A lone phenylalanine is the only aromatic residue at this site on a DUF937 domain-containing protein from Alcaligenaceae. It shares a largely helical surface with methionines, small side chains and a few basic residues. The binder is a nanobody, numbered sequentially rather than by an antibody scheme. All structures and effects on binding here are predictions, and they may be mistaken.

Target: MTMSLLNSVLSRAASVVLGKDQKEQATLLTAFLQAVNQYPGGINGLLEAFKQGGLGAVVQSWMSQGENLPIAPAQLQQVLGHSMVDDLVSKTGLNQDSVLNHLSSLLPVVVDKIFSQNNNTVNDSGQVDMSQVMSTVFAMLTKK

Starting nanobody: EVQLVESGGGLVQAGGSLRLSCVASGIGADLDYAAWYRQPPGNERDWVATIAGSVTLYADSVKGRFTVSRDNAKNTLYLQMNSLEPEDTATYYCWDLERDIWGQGTLVTVSS

The predicted pose of the binder on its target:
Amino acid sequence: MTMSLLNSVLSRAASVVLGKDQKEQATLLTAFLQAVNQYPGGINGLLEAFKQGGLGAVVQSWMSQGENLPIAPAQLQQVLGHSMVDDLVSKTGLNQDSVLNHLSSLLPVVVDKIFSQNNNTVNDSGQVDMSQVMSTVFAMLTKK
Amino acid sequence: EVQLVESGGGLVQAGGSLRLSCVASGIGADLDYAAWYRQPPGNERDWVATIAGSVTLYADSVKGRFTVSRDNAKNTLYLQMNSLEPEDTATYYCWDLERDIWGQGTLVTVSS
Repeated sequence: MTMSLLNSVLSRAASVVLGKDQKEQATLLTAFLQAVNQYPGGINGLLEAFKQGGLGAVVQSWMSQGENLPIAPAQLQQVLGHSMVDDLVSKTGLNQDSVLNHLSSLLPVVVDKIFSQNNNTVNDSGQVDMSQVMSTVFAMLTKK
Repeated sequence: EVQLVESGGGLVQAGGSLRLSCVASGIGADLDYAAWYRQPPGNERDWVATIAGSVTLYADSVKGRFTVSRDNAKNTLYLQMNSLEPEDTATYYCWDLERDIWGQGTLVTVSS
């Protein structure tokens, strides 16, 4: 075995049936993508809200080559607002802390994937093409 | 070993309805996290709908016409397809998101 024991264990866990956390992430991701397209201005409007909240550098890191800057759950809640977070709680059955913790982990990857695809993934009005995104993003969750 | 088998495809006239089934068999089989895809003749496989626990999501082209449902007692995922159009002609595939396995598909042909 050329990999370390830790890497081997993590690789096996990532390639097996989804655990509780991955199932919760899949549910939340599905609800979040629906909510993004209902957000005023779509994904672009949401990203603008991050910029207005002082997180422009964070968002830009997710959309560009290089490492993604992290976002804390509290920062995420301030930008998303109570209405969107409550909607996600209601749709997923997860509590608020779980929603915010999962999103803080998922959002950098999801935004990176949305904007790393060809330019057809997001139209001029900020609407995400769900057919392209669902095939790519959910494949990522099952491969990990 | 989990296997998925789709059924319910066939020939139907435009405006008609079909219900597709996807039966999951094997130890640990369930369809709590699953999706329907379709592949029109000569085209790429397109996403149709996803069920992920308590949440469902549909492609815009089928929203309002197609409904995904699940019968856990039978380990079966359904796709109820109403108001079918010739553009819905495709081989429909069931995908188990959790285990990353696909069924063999069922052909739906919608005639004008």

Initially, CDR2 lies along the target helix bearing T27, T30 and Q34, and CDR1 meets target K23. CDR3 reaches target F138, while framework W47 covers target M130, S131 and M134. Each candidate is made from the template, meaning the best design so far, and every replacement is in the binder.

## Candidate 1: G53N/L57F

In CDR2, G53 only grazes target T27, while L57 rests against target T30, Q34 and M134. Enlarging both brings a large predicted loss, with no reliable pose. The ring may not fit these surroundings, or the loop may need glycine's backbone freedom; this pair cannot separate the two.

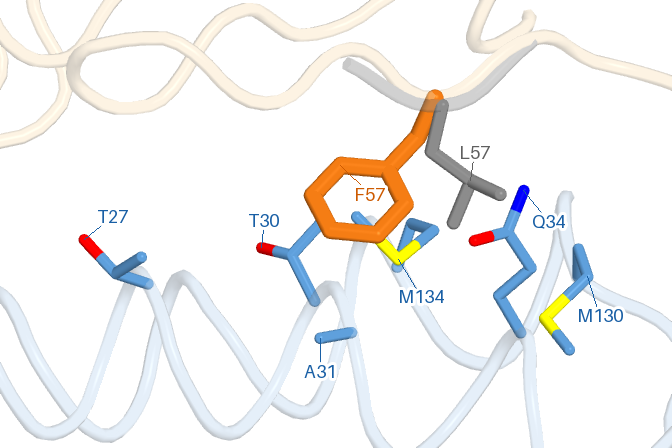
L57F overlaid on the earlier pose, with the old side chain gray, the new one orange, and target residues including T30, Q34 and M134 blue. In every panel, a dashed line is a polar contact in that particular model; the text goes by what most predictions agree on, which may be fewer bonds.

## Candidate 2: T50S/A52F/A59G

T50 lies against target M134, the A52 backbone hydrogen-bonds to target T27, and A59 brushes target S131. The candidate is superior by the score and becomes the template. In a shifted pose, F52 keeps the backbone bond and adds packing against target T30, M134 and V137, while S50 and G59 contribute little contact. Covering that nonpolar patch plausibly helps, although the credit belongs to all three replacements together.

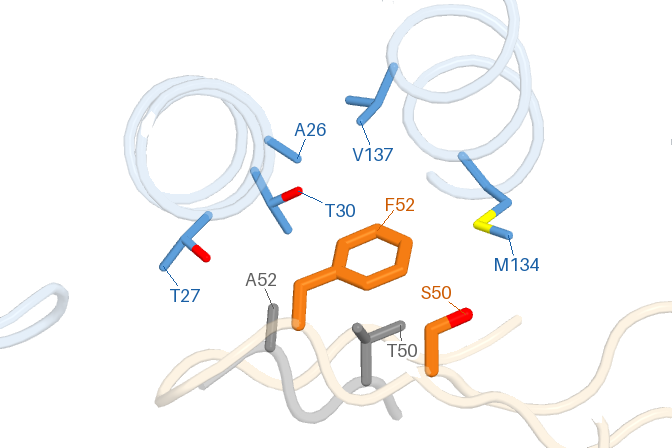
A52F and T50S beside target T27, T30, M134 and V137.

## Candidate 3: F52Q/S54D/L57T

F52 and L57 share target T30 and M134, with L57 now also reaching M130 and V133, and S54 hydrogen-bonds to the target K91 backbone. The result is far inferior by the score. No dependable pose emerges, perhaps because two hydrophobic contacts turn polar just as a hydroxyl gives way to a charge.

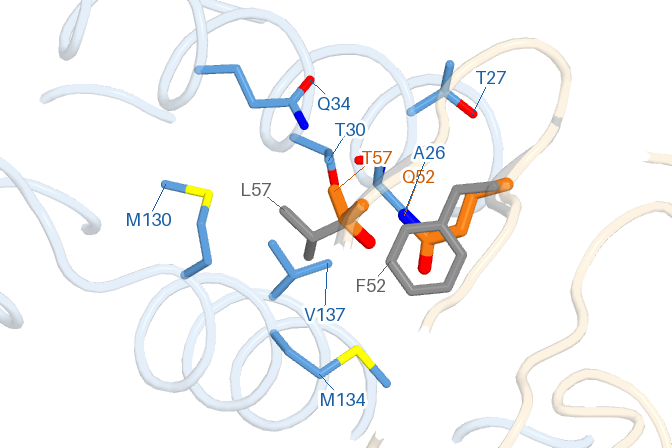
F52Q and L57T overlaid on the earlier pose, near target T30, M130 and M134.

## Candidate 4: V55I/L57I/D100L

V55 sits on target T27, T30 and A31, L57 spans the target methionines, and D100 touches target R12 and V16. The predicted loss is large, and the binder cannot be placed with confidence. The CDR2 replacements look mild, but isoleucine adds bulk at 55 and moves the branch point at 57. Removing an acid beside target R12 is another possible cause.

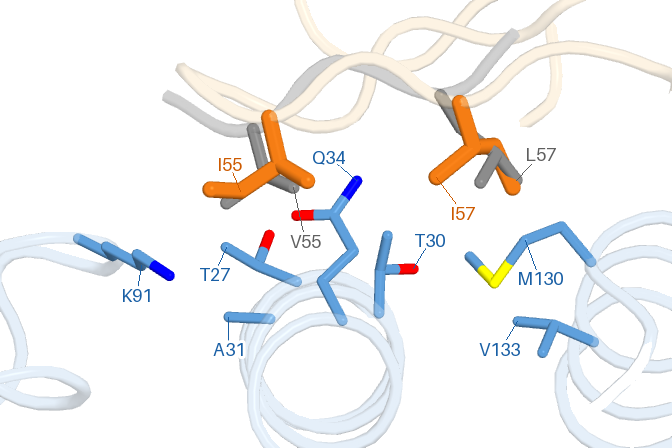
L57I and V55I with target T30, A31, Q34 and M130.

## Candidate 5: L57K/W95Q

L57 occupies the patch around target M130 and M134, and W95 in CDR3 leans on target F138. This pair is far inferior by the score and yields no convincing complex. I suspect that lysine's charge and glutamine's amide are costly to strip of water against such nonpolar partners.

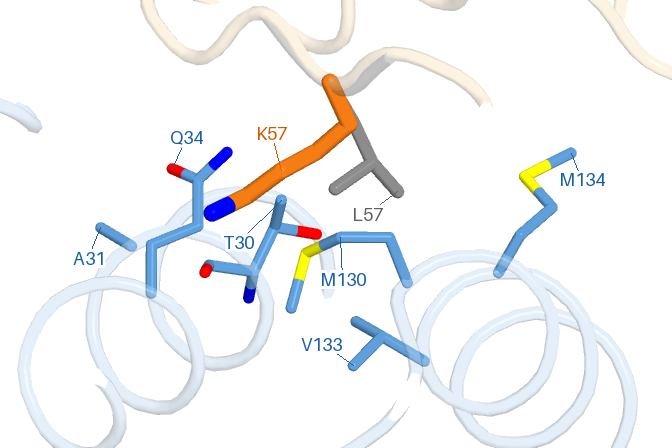
L57K overlaid on the earlier pose, among target T30, M130, V133 and M134.

## Candidate 6: L57D/D100L

Here an acid replaces the leucine facing target M130, V133 and M134, and a leucine replaces the acid next to target R12. A large predicted loss follows, without a trustworthy pose. Both replacements seem mismatched, since one puts a carboxylate into a greasy patch and the other takes one away from an arginine.

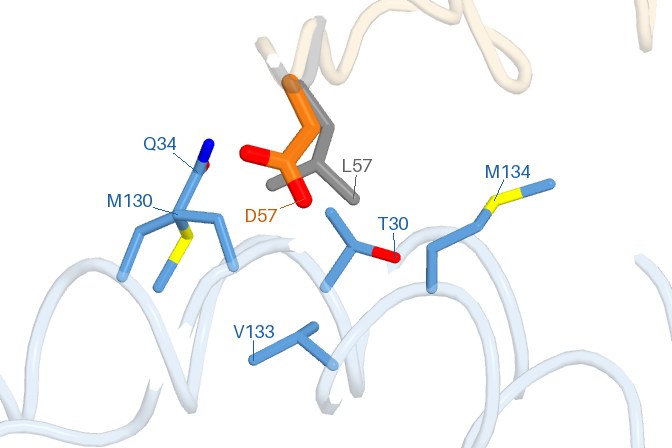
L57D overlaid on the earlier pose, facing target M130, V133 and M134.

## Candidate 7: G53V/T56I/E98D

G53 skims target T27, the T56 backbone bonds to target Q34, and E98 touches target L18 while forming a salt bridge with K23. The candidate is inferior by the score. I56 keeps the backbone bond and the shorter D98 keeps the bridge, but the L18 contact goes, and V53 finds no steady partner. The pose shifts, and Y33 and F52 lose their bonds to target T27, possibly because valine strains the CDR2 turn.

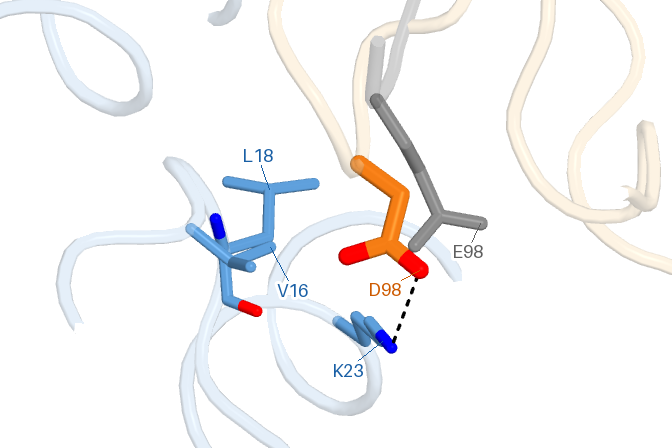
E98D with target V16, L18 and K23.

## Candidate 8: S50T/F52A/L97M

S50 hardly meets target M134, F52 covers target T30, M134 and V137, and L97 touches target F138. By the score this is a tie, so the template stays. T50 regains M134, A52 retains only the backbone bond to T27, and M97 reaches target L18 as well as F138. These contacts may offset the missing ring, which appears dispensable in this setting.

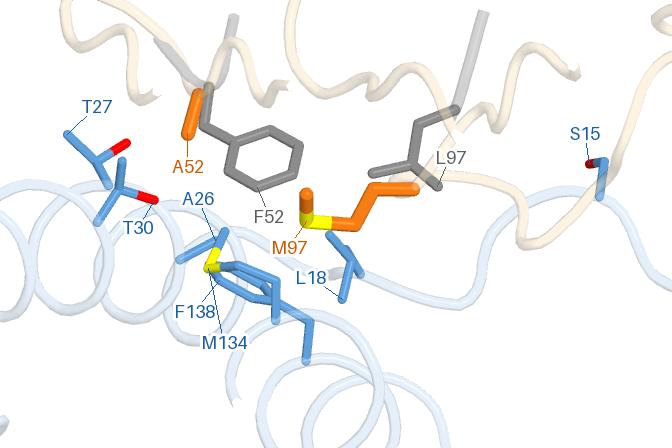
F52A and L97M with target L18, T27, M134 and F138.

## Candidate 9: Y33H/F52A

Y33 in CDR1 lies along target K23 and hydrogen-bonds to its backbone and to target T27, while F52 contacts target T30, M134 and V137. The pair gives a large predicted loss. Yet H33 preserves both hydrogen bonds, and A52 still touches T30. Since alanine is tolerated in candidate 8, the smaller, more polar histidine is suspect, though here A52 lacks its earlier companions.

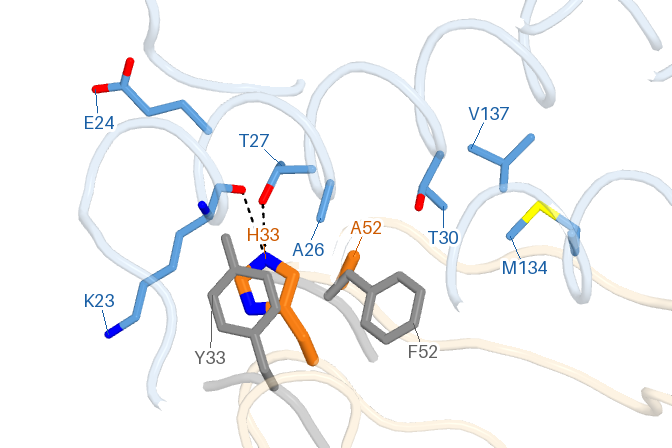
Y33H and F52A beside target K23, A26, T27 and T30.

## Candidate 10: L57G/D96S/L97I

L57 bridges target T30 and the methionine patch, D96 has no stable target partner, and L97 meets target F138. The combination proves far inferior by the score, and its pose is uncertain. Deleting the side chain at 57 probably leaves a gap and loosens the backbone, but the CDR3 replacements may contribute.

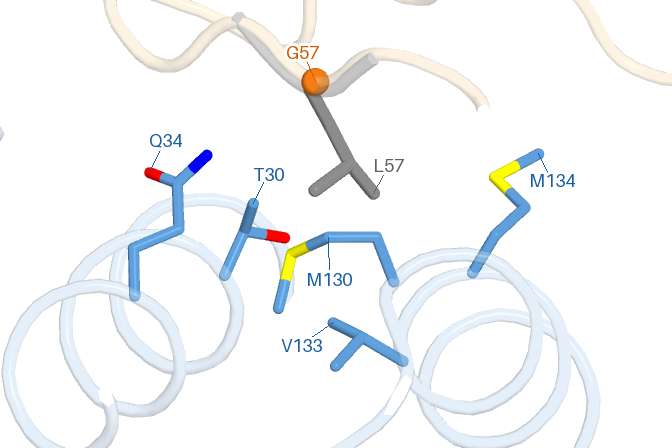
L57G overlaid on the earlier pose, near target T30, Q34, M130 and M134.

## Candidate 11: F52I/W95P

F52 nestles against target T30, M134 and V137, and W95 against target F138. Replacing both rings is a predicted loss. In the shifted pose, I52 keeps that packing and adds target A26 and F138, whereas P95 makes no lasting contact. The likelier cost is at 95, where proline removes both a broad ring and a backbone hydrogen-bond donor.

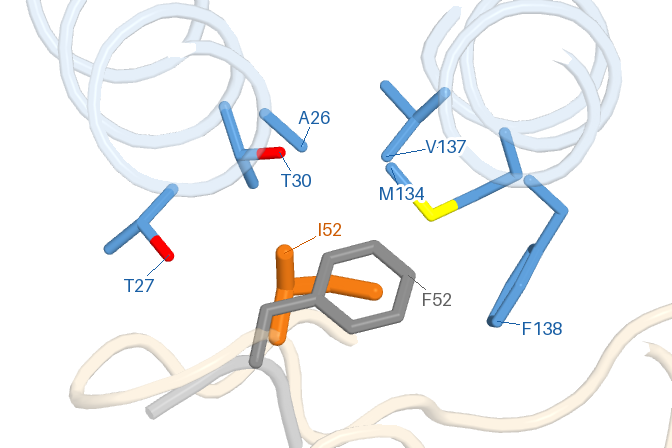
F52I among target A26, T30, M134, V137 and F138.

## Candidate 12: Y33R/W95F/L97R

Y33 engages target K23 and T27, while W95 and L97 both contact target F138. The score puts this candidate far below the template, and no clear binding mode is predicted. Two added positive charges may be unwelcome near target K23 and R12, particularly with less hydrophobic surface offered to F138.

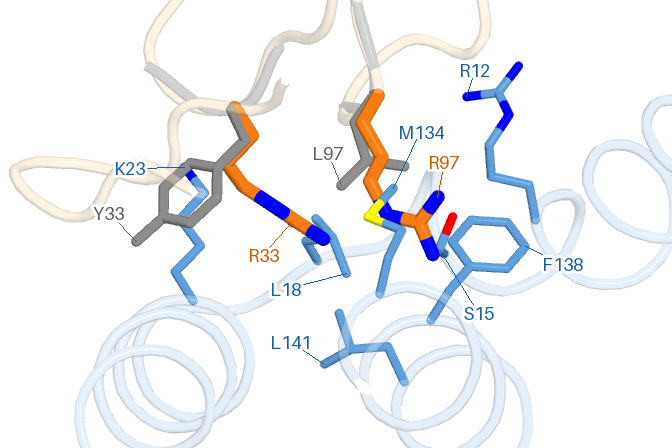
L97R and Y33R overlaid on the earlier pose, with target R12, K23 and F138.

## Candidate 13: D96E/L97Q

Of these CDR3 neighbours, only L97 steadily touches the target, at F138. The predicted loss is large and leaves no reliable pose to inspect. Glutamine is probably a poorer partner for that ring, although lengthening residue 96 could also disturb the loop from within.

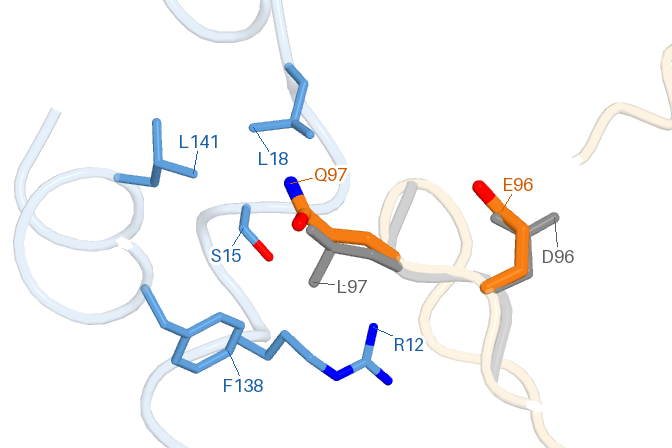
L97Q and D96E overlaid on the earlier pose, with target R12, L18 and F138.

## Candidate 14: Y33D/L57M/D96L

Y33 bonds to target K23 and T27, L57 lies by target M130 and M134, and D96 makes no consistent contact. This too is far inferior by the score, with the pose unresolved. Methionine keeps 57 hydrophobic, so losing the ring at 33 or altering CDR3 may matter more, but none is tested alone.

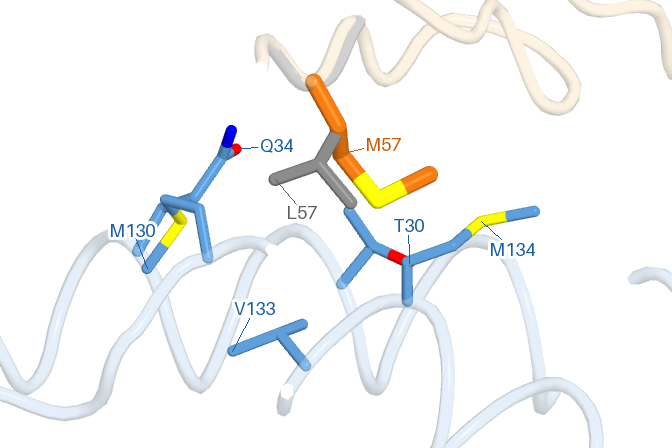
L57M overlaid on the earlier pose, beside target T30, M130 and M134.

## Candidate 15: Y33F/L97Y

Y33 makes its hydrogen bonds to target T27 and the K23 backbone, and L97 rests on target F138. The pair delivers a predicted gain and is carried forward as the template. The pose shifts, and F33 trades those bonds for packing against target L18, K23, A26 and M134. Y97 spreads over target M134, S135 and F138, with a backbone bond to R12, and binder D32 gains a salt bridge to K23. Broader aromatic packing seems to outweigh the lost bonds, though neither replacement is isolated.

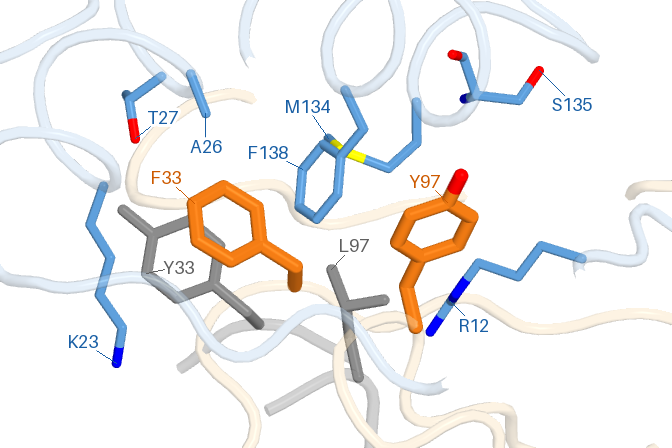
Y33F and L97Y with target R12, K23, A26, M134 and F138.

## Candidate 16: S54K/D100E

S54 hydrogen-bonds to the target K91 backbone, and D100 sits against target R12. Compared with the new template, this is a large predicted loss. K54 merely brushes target T27 and the stretch from K91 to G93, and E100 has no steady contact. Both positions may need a short side chain, since even retaining the charge at 100 fails to preserve its contact.

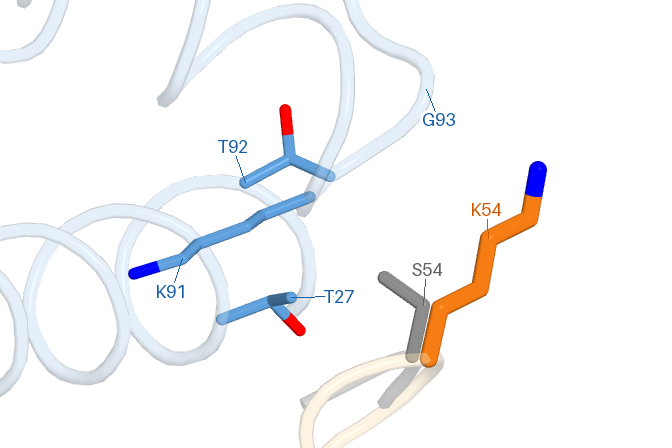
S54K near target T27, K91, T92 and G93.

## Candidate 17: D32I/Y97F

D32 forms its salt bridge with target K23, and Y97 covers target M134, S135 and F138. The candidate comes out far inferior by the score. As the pose moves, I32 loses touch with the target and F97 retains only F138. The missing bridge is a plausible cause, and the tyrosine hydroxyl may also help seat its ring.

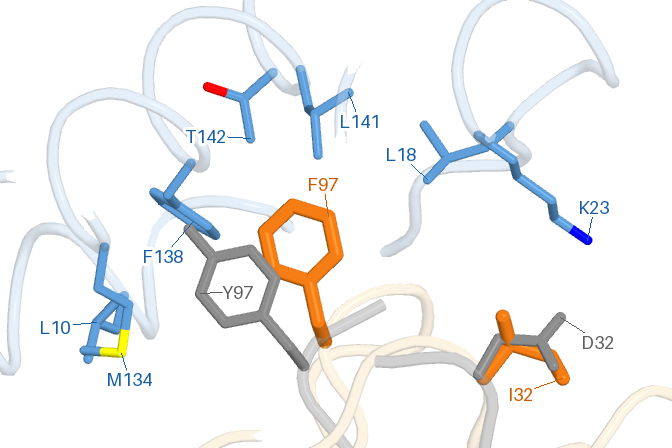
Y97F and D32I with target L18, K23, M134 and F138.

## Candidate 18: F52A/L57F

In this template F52 touches target T30, V133 and M134, and L57 touches target T30, Q34 and M130. Moving the ring from 52 to 57 is superior by the score, and both replacements are kept. A52 holds on to T30, F57 covers T30, M130 and V133, and binder F33 now reaches target F138. Alanine may leave room for the larger neighbour. Candidate 1 also pairs A52 with F57, however, so its loss probably reflects G53N or the absence of the later replacements.

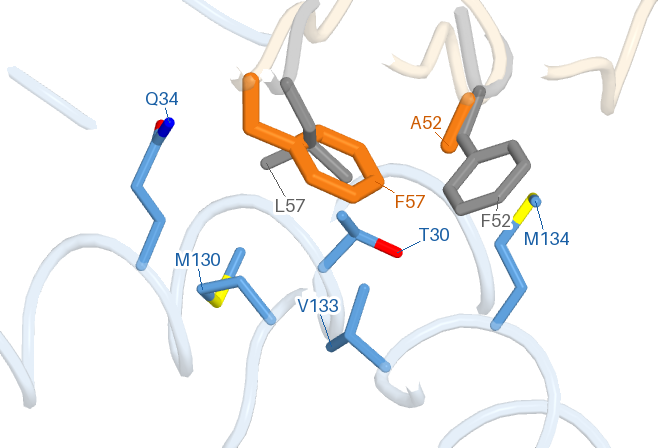
L57F and F52A against target T30, M130, V133 and M134.

## The resulting design

Candidate 18 is the best overall, far superior to the start by the score and with a confidently predicted interface. It carries Y33F/T50S/L57F/A59G/L97Y, with position 52 back at alanine.

Final nanobody: EVQLVESGGGLVQAGGSLRLSCVASGIGADLDFAAWYRQPPGNERDWVASIAGSVTFYGDSVKGRFTVSRDNAKNTLYLQMNSLEPEDTATYYCWDYERDIWGQGTLVTVSS

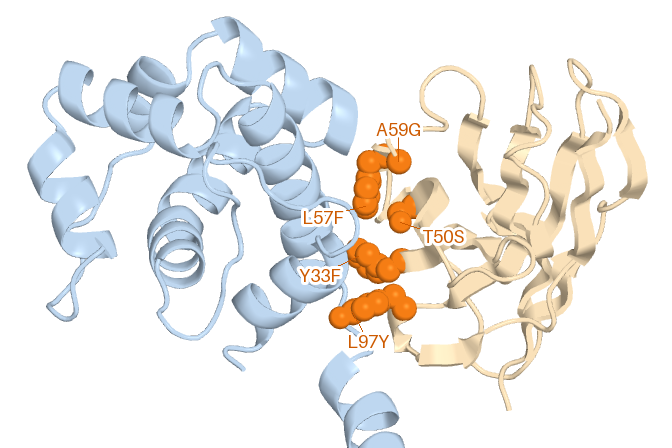
The whole final complex, with the target pale blue, the binder pale orange, and side chains that differ from the start as orange spheres.

## What this target wants

The predictions favor an aromatic core on the binder: phenylalanine at 33 against target K23, A26 and F138, tyrosine at 97 across target M134, S135 and F138, and phenylalanine or leucine at 57 against target T30 and M130. With a ring at 57, alanine suffices at 52. Framework W47 and CDR2 V55 extend the packing.

Around that core, they favor binder acids D30, D32 and E98 near target K23, a small hydroxyl at 54 for the target K91 backbone, and aspartate at 100 beside target R12.

They disfavor charged or strongly polar replacements at binder 33, 57 and 97, and longer side chains at 54 and 100. Binder G53, W95 and D96 are also best left alone, since every candidate altering them is a predicted loss. Because replacements always come in groups, these preferences are inferences, and as L57F shows, the same replacement can fare very differently in different company.